Designing a minibinder against acylphosphatase

Our target is an acylphosphatase from Bacillaceae: MPRYDITVTGRVQGVGFRYFAQLEAKQRELTGWVKNEDDGSVRMEAEGKEEALNNFIRALAQARYPAEVDDIIPLTIESVETESDFRIIH

Our starting binder is: MLEELLKKFYEKLKKKGKEEDASVILFALEYLLEYLKKGDISKFKFAIELFEEAFKDADEEDKEDVKEILKKMKEMYKEEVKKQEQ

Predicted starting complex, target first:
């Protein structure tokens, strides 16, 4: 199954965005992780069916206040296939 | 009323300087408003799951508020699901 490295910029840290991303990913049976980066972005890796990944990215772009997404930059990466969850990394 | 409980807890969290926890309340409220506007019951369920996940390890001082809010959210969710079945 495809795996994406996703960088999200905007007002996305300190606003509950990682919890939102985790739930959206779990609802779509995606595996991977999400974390805050030192530059203010949120970085994640998500793996699953291509349609679910595309819908997940669309959902991230529509995050509600207090989050405000400016850009989403997905890159295809090598699949891992051994993950069973979508975790918040601190 | 659920909205009032959420707003009161939001204010308490703000006074304690728990800004990200308070932001989770705003996220949950936005999903509840989406449900009220469009009738998509999955948005109500998502708001509950978001709140529960964010506060599962709540500080002792917040645990009573968290329990009260979750109870009310789940009660209202059950009532709304019942309406769909009738």
């Amino acid at each position: 199954m495809p795996r994406y490295d996703i960088t999200v910029t905007g007002r996305v840290q300190g606003v509950g965005f990682r919890y939102f991303a985790q739930l959206e990913a779990k609802q779509r049976e995606l595996t991977g992780w999400v974390k805050n980066e030192d530059d203010g972005s949120v970085r994640m890796e998500a793996e699953g069916k291509e349609e679910a990944l595309n819908n997940f990215i669309r959902a991230l772009a529509q995050a509600r206040y207090p989050a405000e997404v400016d850009d989403i930059i997905p890159l295809t990466i090598e699949s891992v296939e051994t993950e069973s969850d979508f975790r918040i990394i601190h | 009323m659920l909205e009032e409980l959420l707003k009161k807890f939001y204010e308490k969290l703000k006074k304690k300087g728990k800004e990200e926890d308070a932001s989770v309340i705003l996220f949950a409220l936005e999903y509840l408003l989406e449900y009220l506007k469009k009738g998509d019951i999955s948005k109500f369920k998502f708001a509950i799951e978001l709140f529960e996940e964010a506060f599962k390890d709540a500080d002792e001082e917040d645990k009573e508020d968290v329990k009260e809010i979750l109870k009310k959210m789940k009660e209202m969710y059950k009532e709304e699901v019942k309406k769909q079945e009738q």

Every structure and every change in binding that follows comes from computation, not measurement.

Trial 1. With E19K+F27S+E30D in place, the binder is predicted to fall far short of the running best, our starting design. All three sit on helix 2. Beforehand, E19 grazes target G14, E30 rests against target R64, and F27 nestles among target G16, F20, P66 and A67. The variant has no reliable placement, plausibly because small, polar serine cannot fill in for the ring.

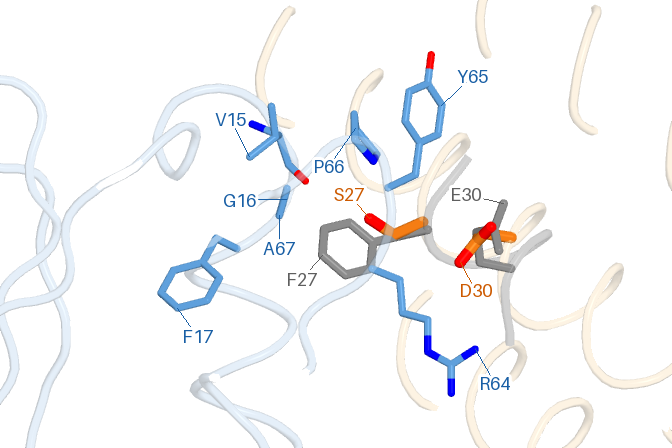
F27S+E30D near target G16, R64 and P66, with old side chains gray, new ones orange and target residues blue. Each close-up shows one of several predicted models, with close polar atoms joined by dashes; the description keeps to bonds found in a majority of the models.

Trial 2. F27W on the binder: predicted binding is far above the running best. Tryptophan keeps the phenylalanine's contacts, reaches target A63 and hydrogen-bonds to the backbone of target V15. Its larger ring and NH donor probably explain the gain, which comes even though binder E34 loses its salt bridge to target R64. We carry F27W forward.

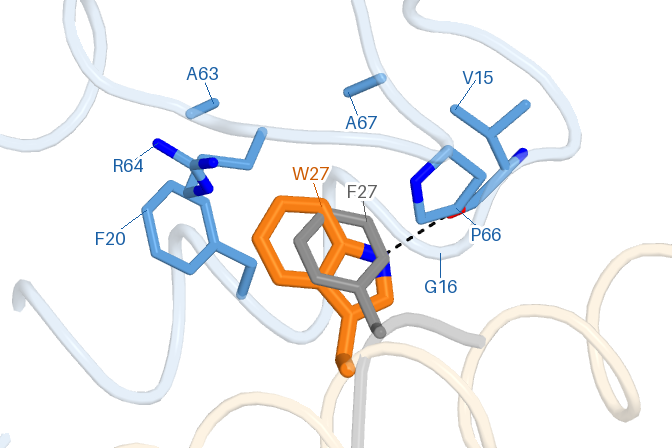
F27W among target V15, F20, A63 and P66.

Trial 3. If we introduce L50Q+A54L, we see much looser predicted binding. Both original residues lie on helix 3, against target Y19, and the variant cannot be docked with confidence. Glutamine may be too polar for that ring, or leucine too bulky for alanine's place. We keep neither.

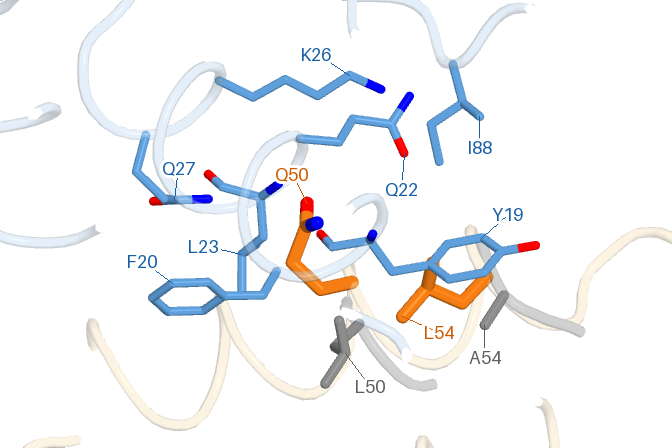
L50Q+A54L overlaid on the earlier pose, near target Y19 and L23.

Trial 4. With F46G+L50P+E53R in place, the modelled binder badly underperforms the running best. F46 normally covers target L23 and Q27, while L50 and E53 meet target Y19. No dependable complex emerges. Glycine and proline both tend to destabilize helices, so helix 3 itself may suffer.

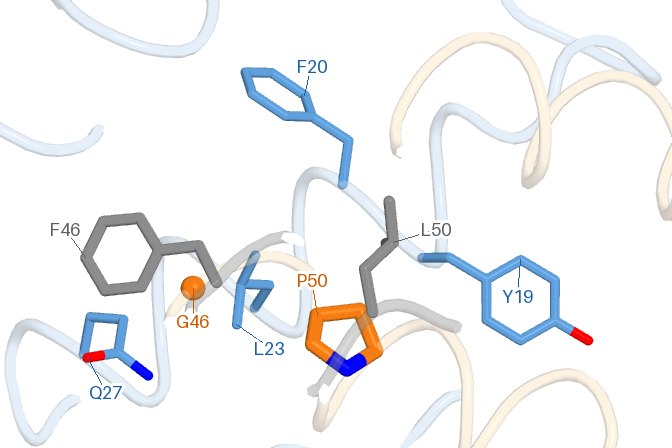
F46G+L50P overlaid on the earlier pose, near target Y19, L23 and Q27.

Trial 5. W27F+E30K+F46I on the binder: computed binding is far down against the running best, and the placement is uncertain. Phenylalanine cannot make tryptophan's hydrogen bond to target V15, and isoleucine replaces the ring beside target L23. Lysine puts a positive charge where E30 paired with target R64, which could add repulsion.

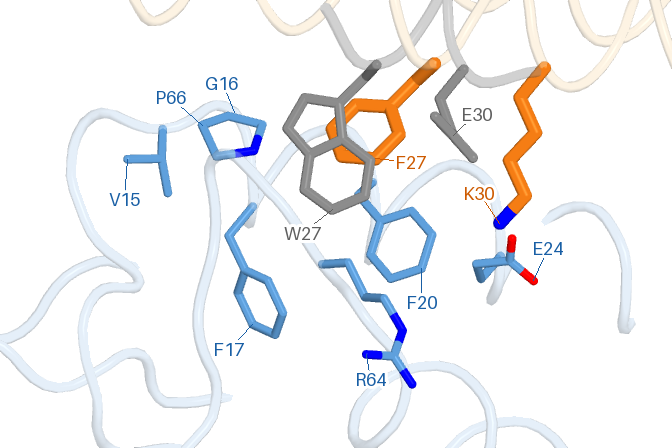
W27F+E30K near target V15, F20 and R64.

Trial 6. If we introduce W27T+Y31K, the prediction is far looser binding. We give up tryptophan's broad contact, along with a helix 2 tyrosine that touches target L23 and hydrogen-bonds to target E24. The new contacts cannot be trusted, but the loss of aromatic surface is a likely cause.

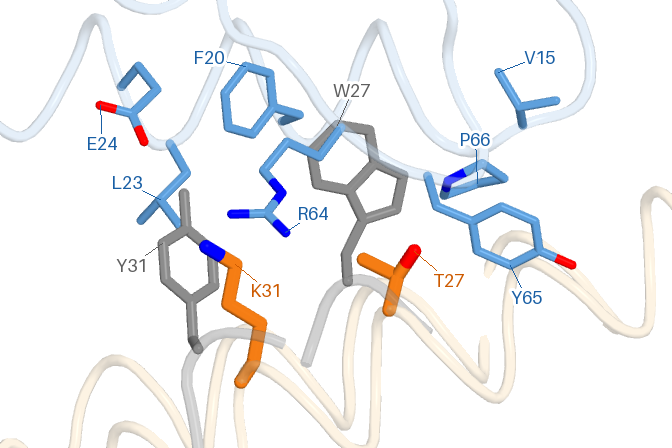
W27T+Y31K near target F20, L23, E24 and P66.

Trial 7. With E20K+E49D in place, the binder is expected to trail the running best by a wide margin. E20, on helix 2, hydrogen-bonds to the backbone of target G16 and forms a salt bridge with target R18, a setting that should disfavor lysine. Aspartate, meanwhile, shortens the side chain that reaches target Q27. The variant finds no convincing fit.

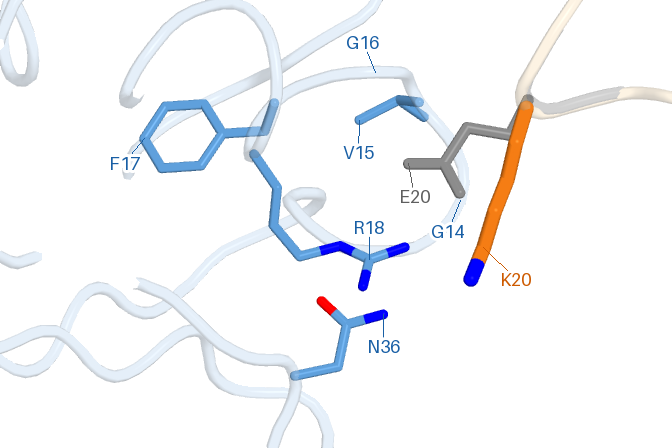
E20K overlaid on the earlier pose, near target G16 and R18.

Trial 8. F46M+A54I on the binder: predicted binding is down against the running best. M46 still meets target L23 and Q27, and I54 still meets target Y19. Nearby, binder L50 gains target L23 while binder E53 loses target Q22. Extra bulk at 54 may nudge the helix, though the contacts leave the cause unclear.

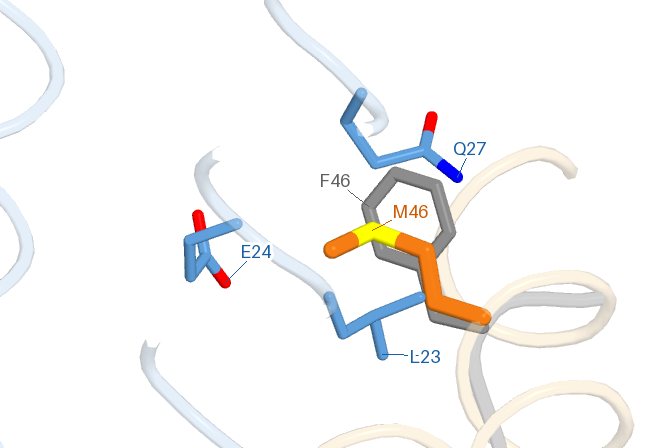
F46M beside target L23, E24 and Q27.

Trial 9. If we introduce L26M+Y31V, we see much weaker modelled binding, with no trustworthy arrangement of the two chains. In the running best, L26 on helix 2 lies against target Y65 and P66. Flexible methionine may fit there less well, and valine cannot supply Y31's hydrogen bond to target E24, but we cannot separate the edits.

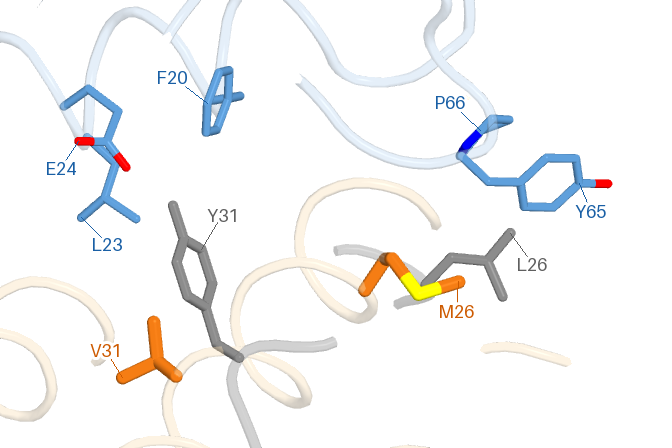
L26M+Y31V near target L23, E24, Y65 and P66.

Trial 10. With L26V+A54Y in place, the binder is predicted to underperform the running best. V26 retains target Y65 and P66, and Y54 retains target Y19. Elsewhere, though, binder E20 loses its salt bridge to target R18, and binder V24 parts from target Y19. Perhaps the changes in size shift how the binder sits.

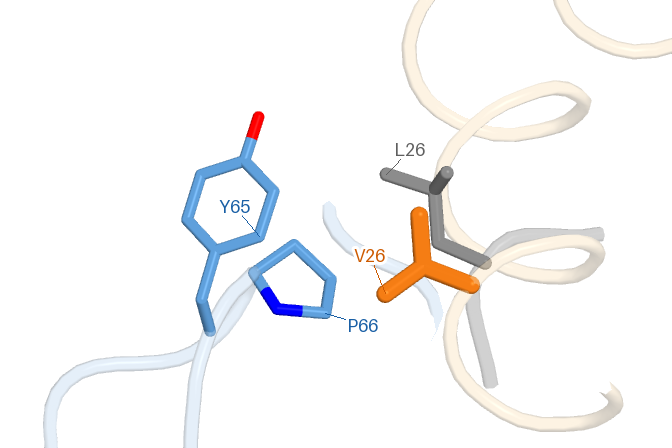
L26V beside target Y65 and P66.

Trial 11. E30G+E49I+M76E on the binder: computed binding is up against the running best. G30 only brushes target R64, but binder E34 takes over the salt bridge. I49 gives up the hydrogen bond to target Q27 and stays on target L23, arguably a better partner for a nonpolar side chain. Position 76, on helix 4, makes no lasting target contact before or after. We carry all three forward without knowing which helps.

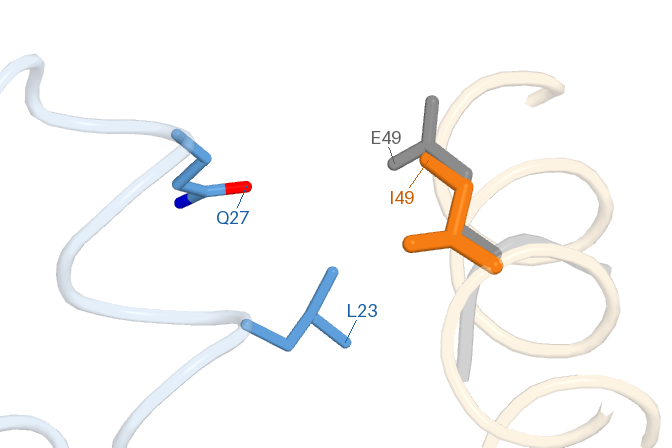
E49I beside target L23 and Q27.

Trial 12. If we introduce L26M+F46P+I49M, we can expect looser binding. Each position keeps its target partners: Y65 and P66 for 26, L23 and Q27 for 46, and L23 for 49. The contacts therefore don't explain the drop, although proline in a helix is a suspect.

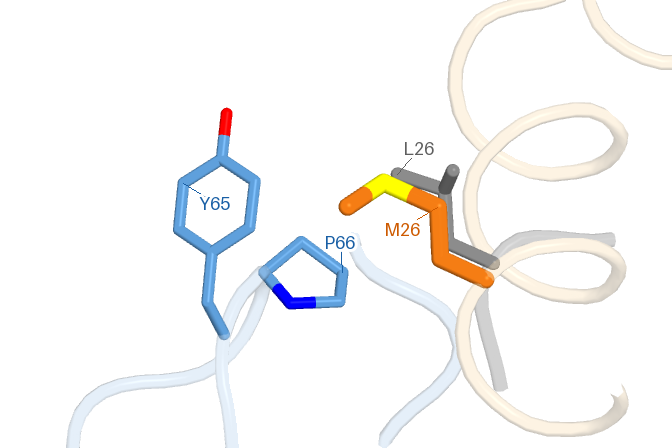
L26M beside target Y65 and P66.

Trial 13. With L26I+L50I in place, the binder is predicted to outbind the running best. I26 stays on target Y65 and P66, while I50 keeps target Y19 and lets go of target L23. Binder Y31 also loses its hydrogen bond to target E24. Nothing here obviously accounts for a gain; isoleucine's shape may simply fit better. Both edits stay.

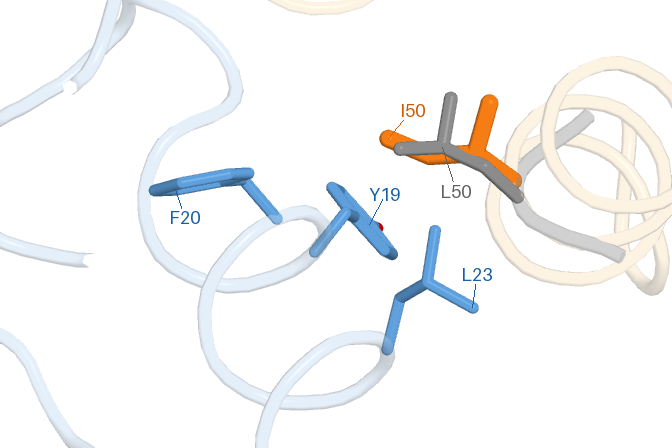
L50I beside target Y19, F20 and L23.

Trial 14. W27K+F46Y on the binder: predicted binding is far below the running best, and no clear binding mode remains. Tyrosine adds a hydroxyl to the ring beside target L23 and Q27. Lysine is the more drastic change, bringing a charge to where tryptophan lies against target F20 and P66, probably a poor home for it.

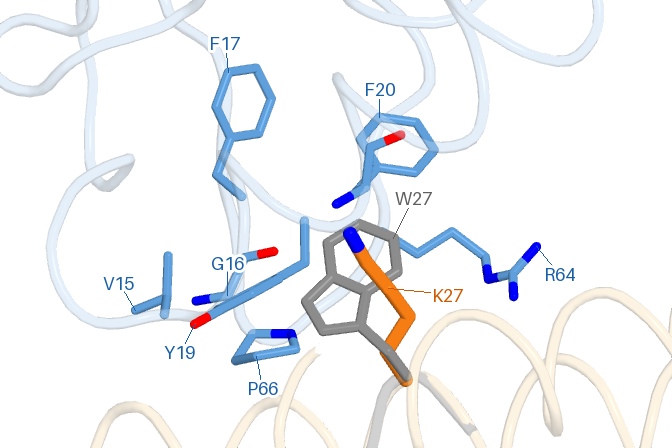
W27K overlaid on the earlier pose, near target V15, F20 and P66.

Trial 15. If we introduce S23N+I49L+A54Y, we see far looser computed binding. S23, on helix 2, sits against target V15, I49 against target L23, and A54 against target Y19. Enlarging the serine and alanine may crowd the interface, but the variant's position is too uncertain to tell.

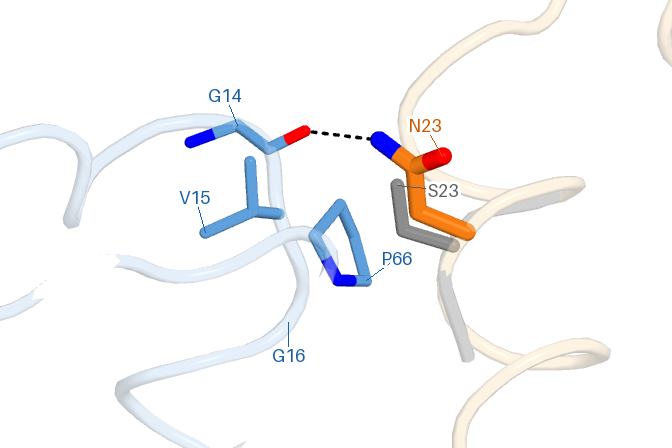
S23N near target G14, V15, G16 and P66.

Trial 16. With E20N+G30D in place, the modelled binder falls far behind the running best and has no reliable orientation. Aspartate returns an acid near target R64, but asparagine removes the charge that pairs with target R18. This suggests, without isolating it, that polarity alone is not enough at position 20.

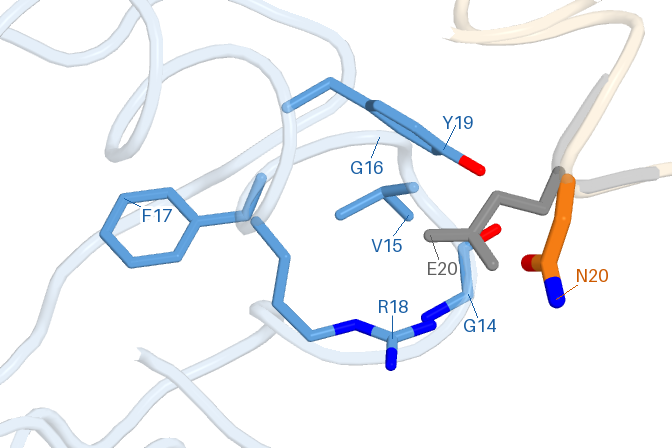
E20N overlaid on the earlier pose, near target G16 and R18.

Trial 17. F46N+E53L on the binder: predicted binding rises above the running best. N46 still touches target L23 and now hydrogen-bonds to target Q27. L53 leaves target Y19 and lies across target Q22, L23 and K26, while binder I50 picks up target F20. Either the hydrogen bond or the nonpolar packing could be responsible, and we keep both edits.

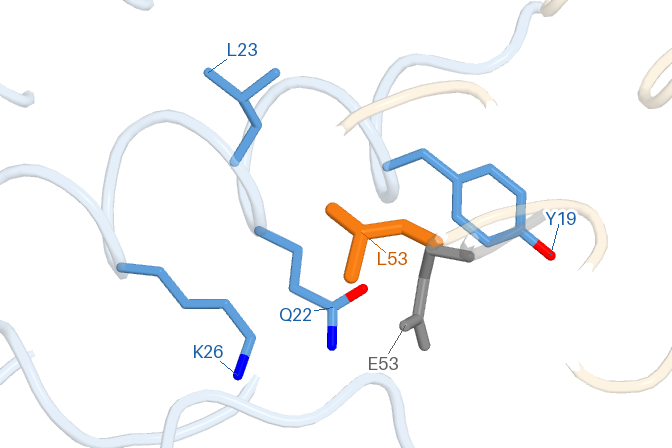
E53L beside target Y19, Q22, L23 and K26.

Trial 18. If we introduce E19K+E20Y, the prediction is much looser binding. K19 loses the faint contact with target G14. Y20 still touches that glycine, but the hydrogen bond to target G16 and the salt bridge to target R18 are gone. Binder S23 now bonds to the G16 backbone, apparently without making up the loss. We keep neither edit.

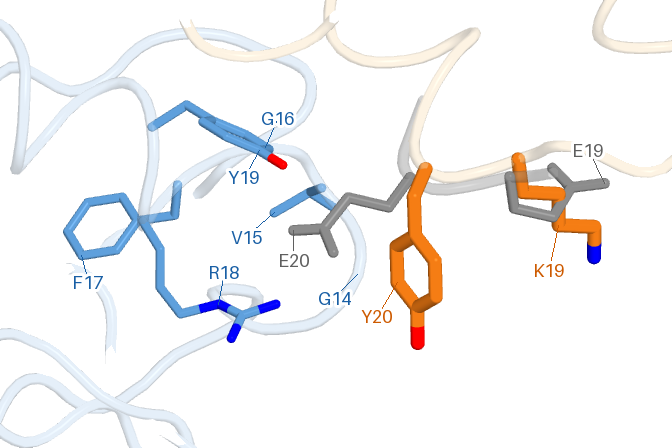
E19K+E20Y near target G14, G16 and R18.

The best design overall comes from trial 17. It carries L26I+F27W+E30G+F46N+E49I+L50I+E53L+M76E and is predicted to bind far better than the start, with a confidently modelled interface.

Its sequence is: MLEELLKKFYEKLKKKGKEEDASVIIWALGYLLEYLKKGDISKFKNAIIIFELAFKDADEEDKEDVKEILKKMKEEYKEEVKKQEQ

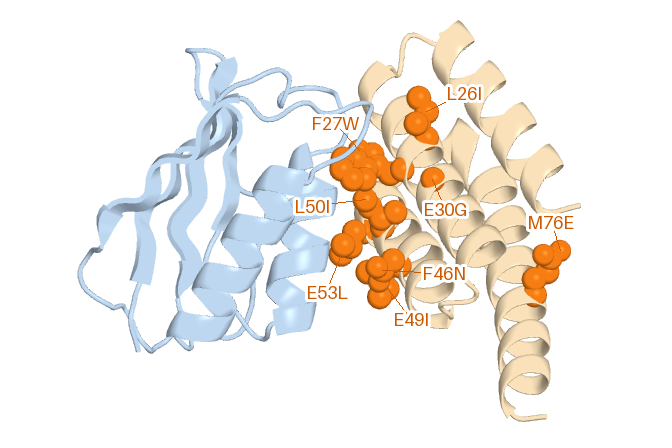
The final complex, with the target pale blue, the binder pale orange and side chains that differ from the start as orange spheres.

So what does this target want? On binder helix 2, the predictions favor tryptophan at 27, packed against target F20 and P66 and bonded to the backbone of target V15. That is the only gain traced to a single edit. They also favor glutamate at 20 for target G16 and R18, isoleucine at 26 for target Y65 and P66, and an acid within reach of target R64, here binder E34.

On helix 3, they favor branched nonpolar side chains at 49, 50 and 53, covering the target helix from Y19 to K26, with asparagine at 46 bonding to target Q27 and a small alanine at 54.

The predictions argue against losing the ring at 27 or 31, removing the negative charge at 20, enlarging 23 or 54, and putting proline in helix 3. Each of those warnings rests on combined edits, so the firmest concern positions 20, 27 and 54, where the pattern holds across several different replacements.